Mutations in a nanobody designed against a LytTR family regulator

Target, a LytTR family transcriptional regulator from Absicoccus porci: MKVVYEQVHEMEEESAYIRAVEKTSTIQSAIDLLKSGDGVIWCRHQNKIIRIPMHQIYYVESVDKHTYVYLMNTWYETKHRLYELENVLDPLFARCSKAMIINLRKVKQVQYEMGGRMRAELFNGEEVIISRSYVKEIKRRLDL

Starting nanobody (VHH): EVQLVESGGGLVQAGGSLRLSCVASGITLSKYHAAWYRQPPGNERDWVATIRLDDTMYADSVKGRFTVSRDNAKNTLYLQMNSLEPEDTATYYCWDRANEIWGQGTLVTVSS

Co-folded model of the target and the binder:
């Protein structure tokens, strides 16, 4: 597919125009990314409530009734429960265990382990476990 | 087999210090997220401190008094506890993110 980028000075609303013989799965994925916009999760930092863009999130974890949002090398707490975040986070987030949601965009590589688990290496070098009962869905999402 | 074994707990007077150790076997602590939790008698388990990559984070109740650190050569996580208060009395647990396991715990008792 031929792709052209043109920087413009000002527009009321930026747009994308796609012409193709058919809408392939690749084209649909590109459309979904363009339509998703910049979702955010509100988090706490000290005495402030801050806006965290979803695309910066590596994973989200529930620990002892607290929910933490992890970025590349820092983290924040959110008041949202993990189950609420499953409904709010965009489709490229997936539950990987009882206590964790992973951003599939941040998965660099995976390795199968004994016992049916997968180990995911993230782009920041961190490793997380995909529990056995979540492996099938994550494999499907990663097209493995 | 993956195991975490805590040690270093005991009885200490208020104002005193202890250093807890958590020795890991069957895993390598250098690449990932590890934490300390504590369970006061008759209460729920509370988060204490986390070391993630090169970042550390502390619960407000222990900030400035406790320090988490890691010795990758010994595959050991440490919790240095200073200026201990009776409210710090608890069983302290080590937690490993990558394998989702707890240690058995080590009891810390702080007397008045």
């Amino acid at each position: 597919m031929k792709v052209v980028y043109e920087q413009v000075h000002e527009m009321e609303e930026e747009s994308a125009y796609i012409r193709a013989v058919e809408k392939t799965s690749t084209i649909q994925s590109a459309i979904d990314l363009l339509k998703s916009g910049d979702g955010v999760i509100w988090c706490r930092h000290q005495n402030k409530i801050i806006r965290i863009p979803m695309h910066q999130i590596y994973y989200v974890e529930s620990v002892d009734k607290h929910t933490y949002v992890y970025l590349m090398n820092t983290w924040y707490e959110t008041k949202h429960r993990l189950y609420e975040l499953e409904n709010v986070l965009d489709p490229l987030f997936a539950r990987c265990s009882k206590a964790m949601i992973i951003n599939l965009r941040k998965v660099k590589q995976v390795q199968y382990e004994m016992g049916g688990r997968m180990r995911a290496e993230l782009f920041n070098g961190e490793e997380v476990i995909i529990s056995r009962s979540y492996v099938k869905e994550i494999k499907r999402r990663l097209d493995l | 087999e993956v195991q975490l074994v805590e040690s270093g707990g005991g009885l200490v007077q208020a104002g005193g210090s202890l250093r807890l150790s958590c020795v890991a076997s069957g895993i390598t602590l250098s690449k990932y997220h590890a934490a300390w939790y504590r369970q006061p008698p008759g209460n729920e388990r509370d988060w204490v401190a986390t070391i993630r990559l090169d970042d550390t984070m502390y619960a407000d109740s222990v900030k400035g008094r406790f320090t988490v650190s890691r010795d990758n050569a010994k595959n050991t996580l440490y919790l240095q506890m200073n200026s201990l208060e009776p409210e710090d009395t608890a069983t302290y647990y080590c937690w490993d993110r990558a394998n989702e396991i707890w240690g058995q715990g080590t009891l810390v008792t702080v007397s008045s």

The site consists mostly of strands, on which the target presents aromatic Y59, Y70 and W75 alongside acidic E61, E126 and E127. Residues are numbered sequentially along each chain, not by an antibody scheme. All structures and outcomes here are computed predictions, untested by experiment. Each step mutates the template, meaning the best design so far, which stays unchanged unless stated.

Step 1. Modeling suggests that, upon R52->Y/R97->Q/A98->E, the binder loses affinity. In the template, CDR2 residue R52 forms a salt bridge with target E126, CDR3 residue R97 forms one with target E61, and binder A98 makes only marginal contact. The variant cannot be placed reliably. Removing two positive charges and adding a negative one plausibly suits this acidic surface poorly.

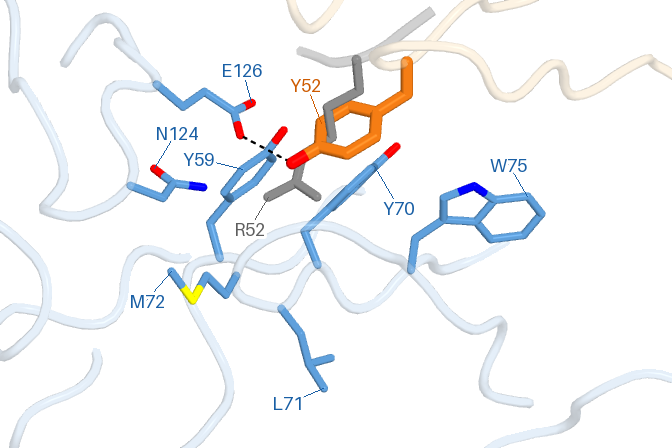
Binder mutation R52->Y, with the old side chain in gray, the new in orange, and target residues including Y59, Y70, W75 and E126 in blue. Throughout, dashed lines are the polar contacts of just the one model drawn; only those that persist from model to model count as bonds in the text.

Step 2. Relative to the template, R52->L/N99->Q weakens the predicted association. Besides its salt bridge, binder R52 hydrogen bonds to target Y59 and the backbone of target L71 and T74, which a leucine side chain cannot do. CDR3 residue N99 hydrogen bonds to target R117. The variant's binding mode is uncertain, and either mutation could be responsible.

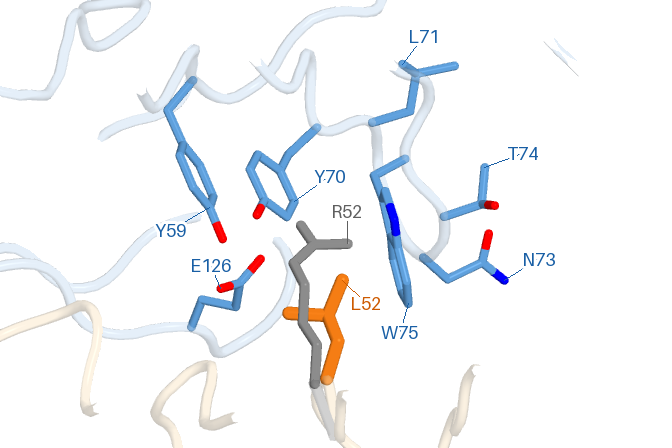
Binder mutation R52->L with target Y59, L71, T74 and E126.

Step 3. R97->E is of note because it is predicted to impair binding. The original CDR3 arginine lies against target M100 and pairs with target E61. No dependable complex emerges for the variant, but repulsion between the new carboxylate and target E61 is a likely cause.

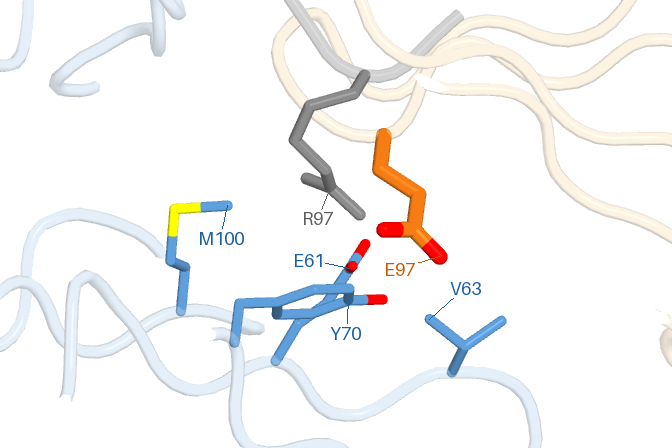
Binder mutation R97->E with target E61, V63, Y70 and M100.

Step 4. The H33->F variant is predicted to bind better and becomes the template. CDR1 residue H33 hydrogen bonds to target Y59 and rests against target Y70, whereas phenylalanine only grazes the site. The binder shifts, bringing its Y32 onto target G125 and E126 and its L53 onto target N73, while giving up framework contacts with target V63, K65 and W75. The new ring's own contacts do not explain the gain.

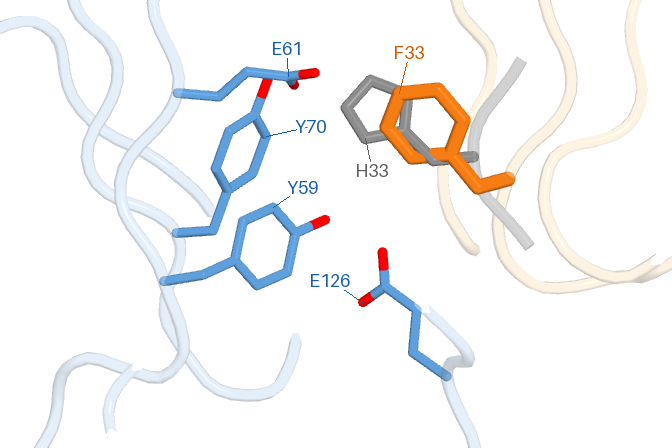
Binder mutation H33->F with target Y59, E61, Y70 and E126.

Step 5. With L53->V/T56->N, predicted binding goes down sharply. In the template's CDR2, L53 leans on target N73 and T56 scarcely reaches target W75. The shorter, branched valine may fail to replace the leucine contact, but the variant has no reliable placement and the two mutations are not separated.

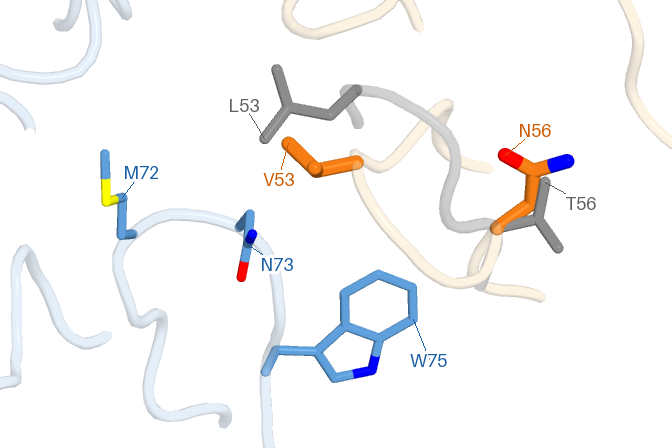
Binder mutations L53->V/T56->N with target M72, N73 and W75.

Step 6. Should the binder carry L53->A/E100->K, its affinity is expected to fall steeply. Alanine removes most of the side chain that meets target N73. In CDR3, E100 touches target I129 and forms a salt bridge with target R117, which lysine would tend to repel. Both effects may contribute, though the variant's geometry is unresolved.

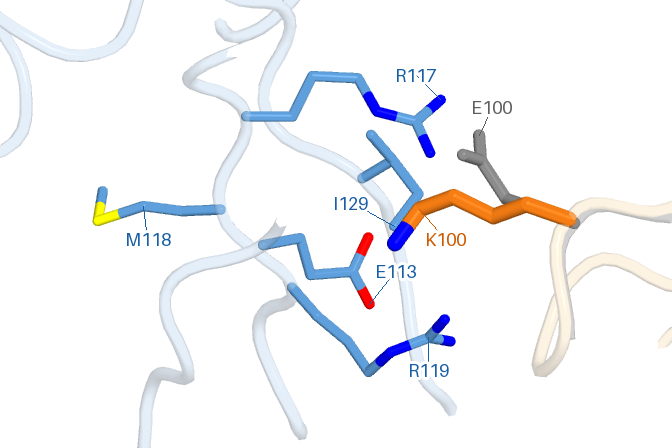
Binder mutation E100->K with target R117, R119 and I129.

Step 7. Modeling suggests that, upon Y32->F, the binder loses affinity. This CDR1 tyrosine lies along target N124, G125 and E126 and hydrogen bonds to the N124 backbone, whereas phenylalanine contacts target E127 instead. Binder R97 gains a hydrogen bond to target Y70, but binder E100 loses target R117 and binder M57 leaves target Y68. The hydroxyl therefore appears to help seat the binder.

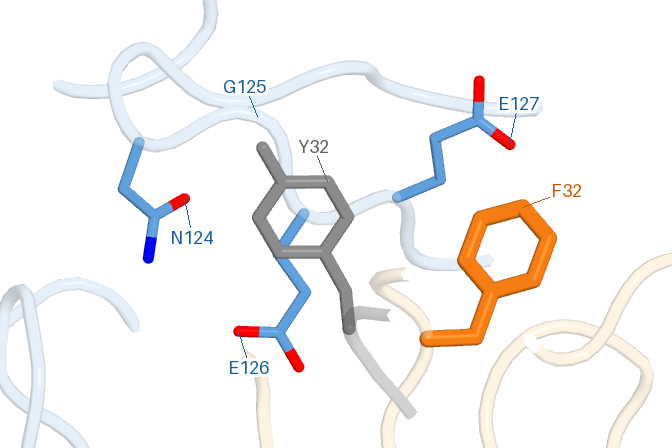
Binder mutation Y32->F with target N124, G125, E126 and E127.

Step 8. Relative to the template, Y32->T/E100->I greatly weakens the modeled association. Threonine lacks the ring that covers target N124 to E126, and isoleucine cannot pair with target R117. No trustworthy arrangement is found, perhaps because CDR1 and CDR3 each lose an anchor.

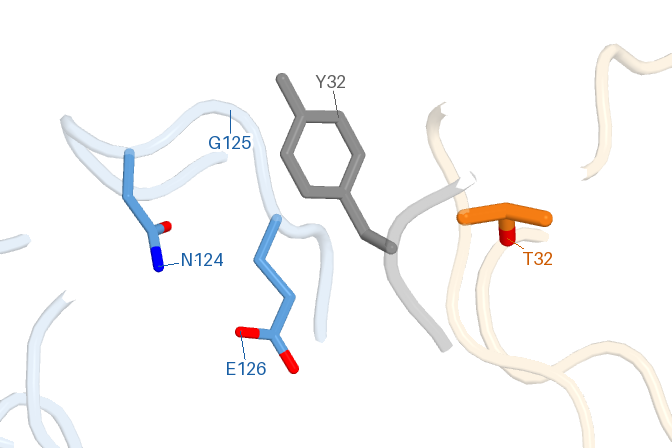
Binder mutation Y32->T with target N124, G125 and E126.

Step 9. Y32->F/R97->I is of note because it is predicted to impair binding severely. In this template, binder R97 hydrogen bonds to target Y59 and forms salt bridges with target E61 and E126, all impossible for isoleucine. The variant's placement is uncertain. Since Y32->F alone costs less, replacing the arginine probably adds to the loss.

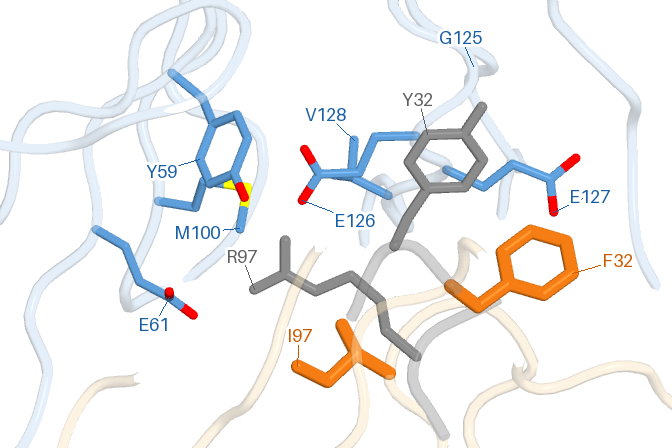
Binder mutations Y32->F/R97->I with target Y59, E61, E126 and E127.

Step 10. The D55->N/E100->Y variant is predicted to bind better, and both mutations join F33 in the template. CDR2 residue D55 rests on target W75, while its replacement only brushes target N73. Binder position 100 trades its salt bridge with target R117 for a hydrogen bond to target E61 and contact with target A99. The binder moves, its framework R45 pairing with target D64 and its L53 leaving target N73. Shedding two negative charges near an acidic site may help, though neither mutation is tested alone.

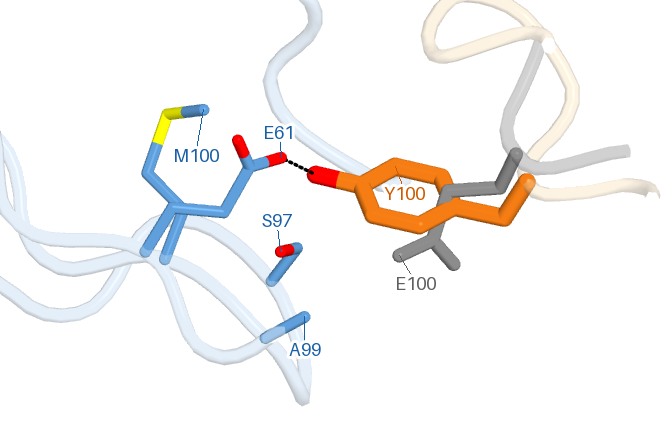
Binder mutation E100->Y with target E61, S97, A99 and M100.

Step 11. With R97->P/Y100->E, computed binding goes down sharply. Binder R97 and Y100 both make polar contacts with target E61, and the arginine also engages target Y59 and E126. The variant is not placed with confidence. One possibility is that, with phenylalanine at binder position 33, target E61 is left short of polar partners.

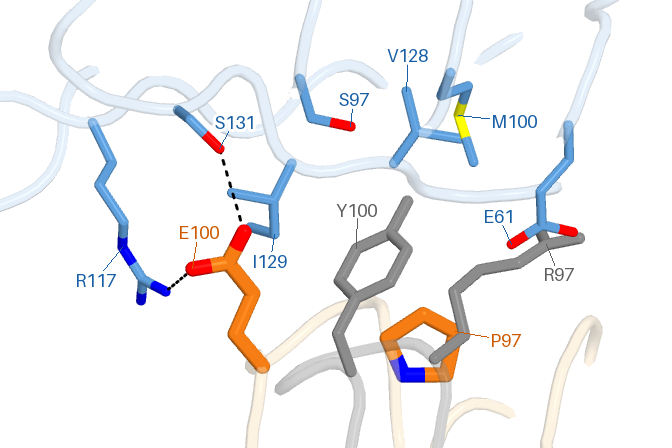
Binder mutations R97->P/Y100->E with target E61, S97, M100 and R117.

Step 12. Should the binder carry F33->H, its affinity is expected to fall. Both rings sit against target Y70, and the histidine adds no hydrogen bond to the target. Binder K31 and Y32 gain hydrogen bonds to target E127 and R119, respectively, while binder Y32, R52 and R97 lose packing against target E126, W75 and Y59. This mixed exchange does not clearly explain the decline.

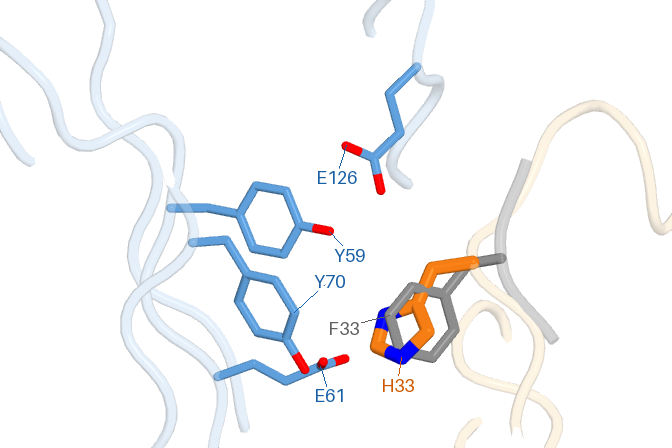
Binder mutation F33->H with target Y59, E61, Y70 and E126.

Step 13. Modeling suggests that, upon F33->H/R97->P/Y100->E, the binder gains greatly in affinity, and all three mutations enter the template. Binder H33 now hydrogen bonds to target Y59, E61 and Y70, while P97 hardly meets the target. Binder E100 hydrogen bonds to target S97 and the A99 backbone, binder W95 to target E61, and the binder K31 backbone to that of target E127. The mutations of steps 11 and 12, unfavorable apart, are thus favorable together. Plausibly, removing the long arginine lets histidine take over its polar partners, a role phenylalanine cannot fill.

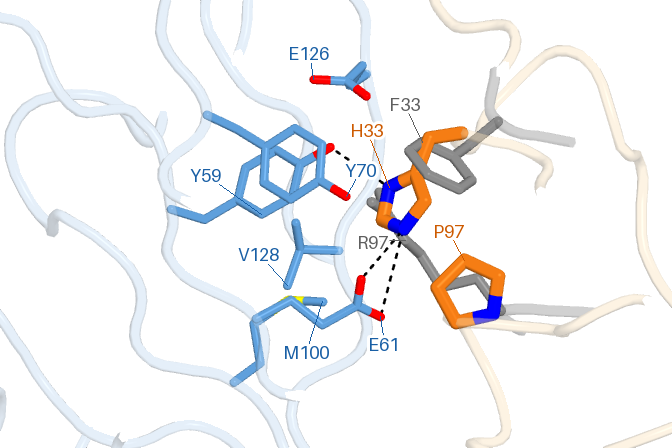
Binder mutations F33->H/R97->P with target Y59, E61, Y70 and M100.

Step 14. Relative to the template, T50->I/L53->D/T56->N greatly weakens the predicted association. In CDR2, T50 contacts target W75, T56 skims the same ring, and L53 lies against target N124 and E126. Aspartate could be repelled by target E126, and isoleucine could crowd the tryptophan, but without a reliable complex the cause remains open.

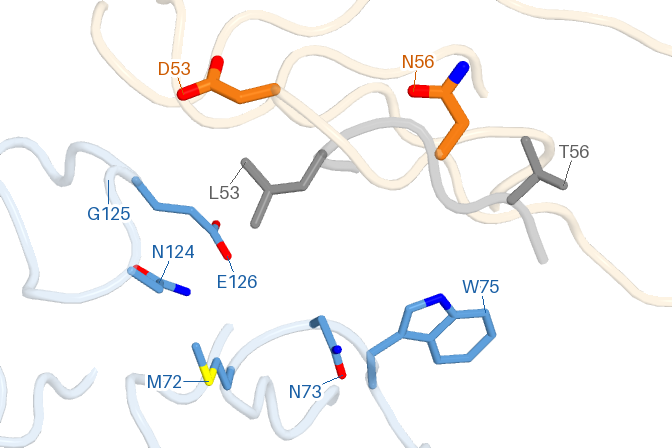
Binder mutations L53->D/T56->N with target N73, W75, N124 and E126.

Step 15. Y32->L is of note because it is predicted to impair binding severely. Binder Y32 now lies against target E127, and the leucine variant has no well-defined binding mode. This single mutation suggests that a merely hydrophobic side chain cannot stand in for the flat, hydroxyl-bearing ring.

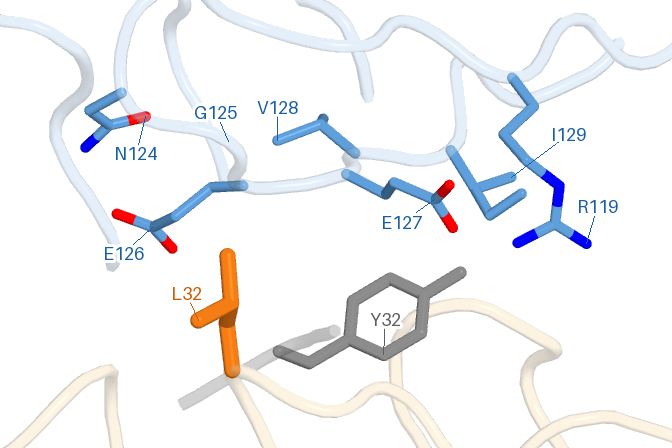
Binder mutation Y32->L with target R119, E126, E127 and I129.

Step 16. The Y32->F/M57->R variant is predicted to bind far worse and is set aside. It removes the hydroxyl from the ring beside target E127 and puts a charge where CDR2 residue M57 meets target W75. Its placement is uncertain. Y32->F is also unfavorable on an earlier template, so the arginine's share cannot be assigned.

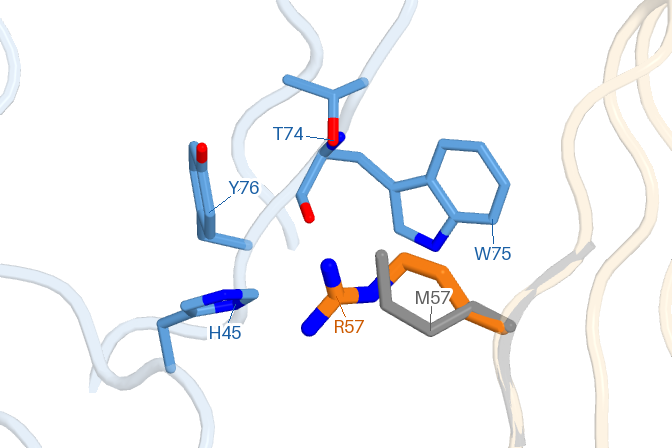
Binder mutation M57->R with target H45, T74, W75 and Y76.

The best design overall is that of step 13: EVQLVESGGGLVQAGGSLRLSCVASGITLSKYHAAWYRQPPGNERDWVATIRLDNTMYADSVKGRFTVSRDNAKNTLYLQMNSLEPEDTATYYCWDPANEIWGQGTLVTVSS

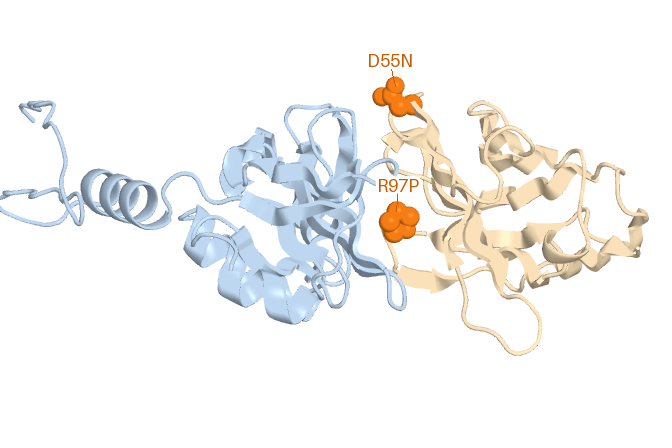
The whole final complex, with the target in pale blue, the binder in pale orange, and side chains that differ from the start as orange spheres.

This design has a confidently modeled interface and is predicted to bind far better than the start. Because binder positions 33 and 100 revert, its only net mutations are D55->N/R97->P, neither of which is tested alone.

The predictions favor a binder that supplies polar partners to target Y59 and E61. The best arrangement uses binder H33 and W95, together with proline at 97 and a glutamate at 100 that reaches target S97. With arginine at binder position 97, phenylalanine is preferred at 33, so these positions are best chosen together. In CDR1, tyrosine at 32 is favored, next to the backbone pairing of K31 with target E127. In CDR2, the favored design has R52 bridging to target E126, leucine at 53, a neutral N55 bonding to the target N73 backbone, and T50 and M57 against target W75. Framework Y37 and W102 cover target V63, while binder E44 and R45 pair with target K65 and D64.

The predictions disfavor glutamate at binder position 97, phenylalanine or leucine at 32, and proline at 97 with glutamate at 100 while 33 is phenylalanine. They also argue against replacing binder R52 or L53, although that evidence comes only from combined mutations.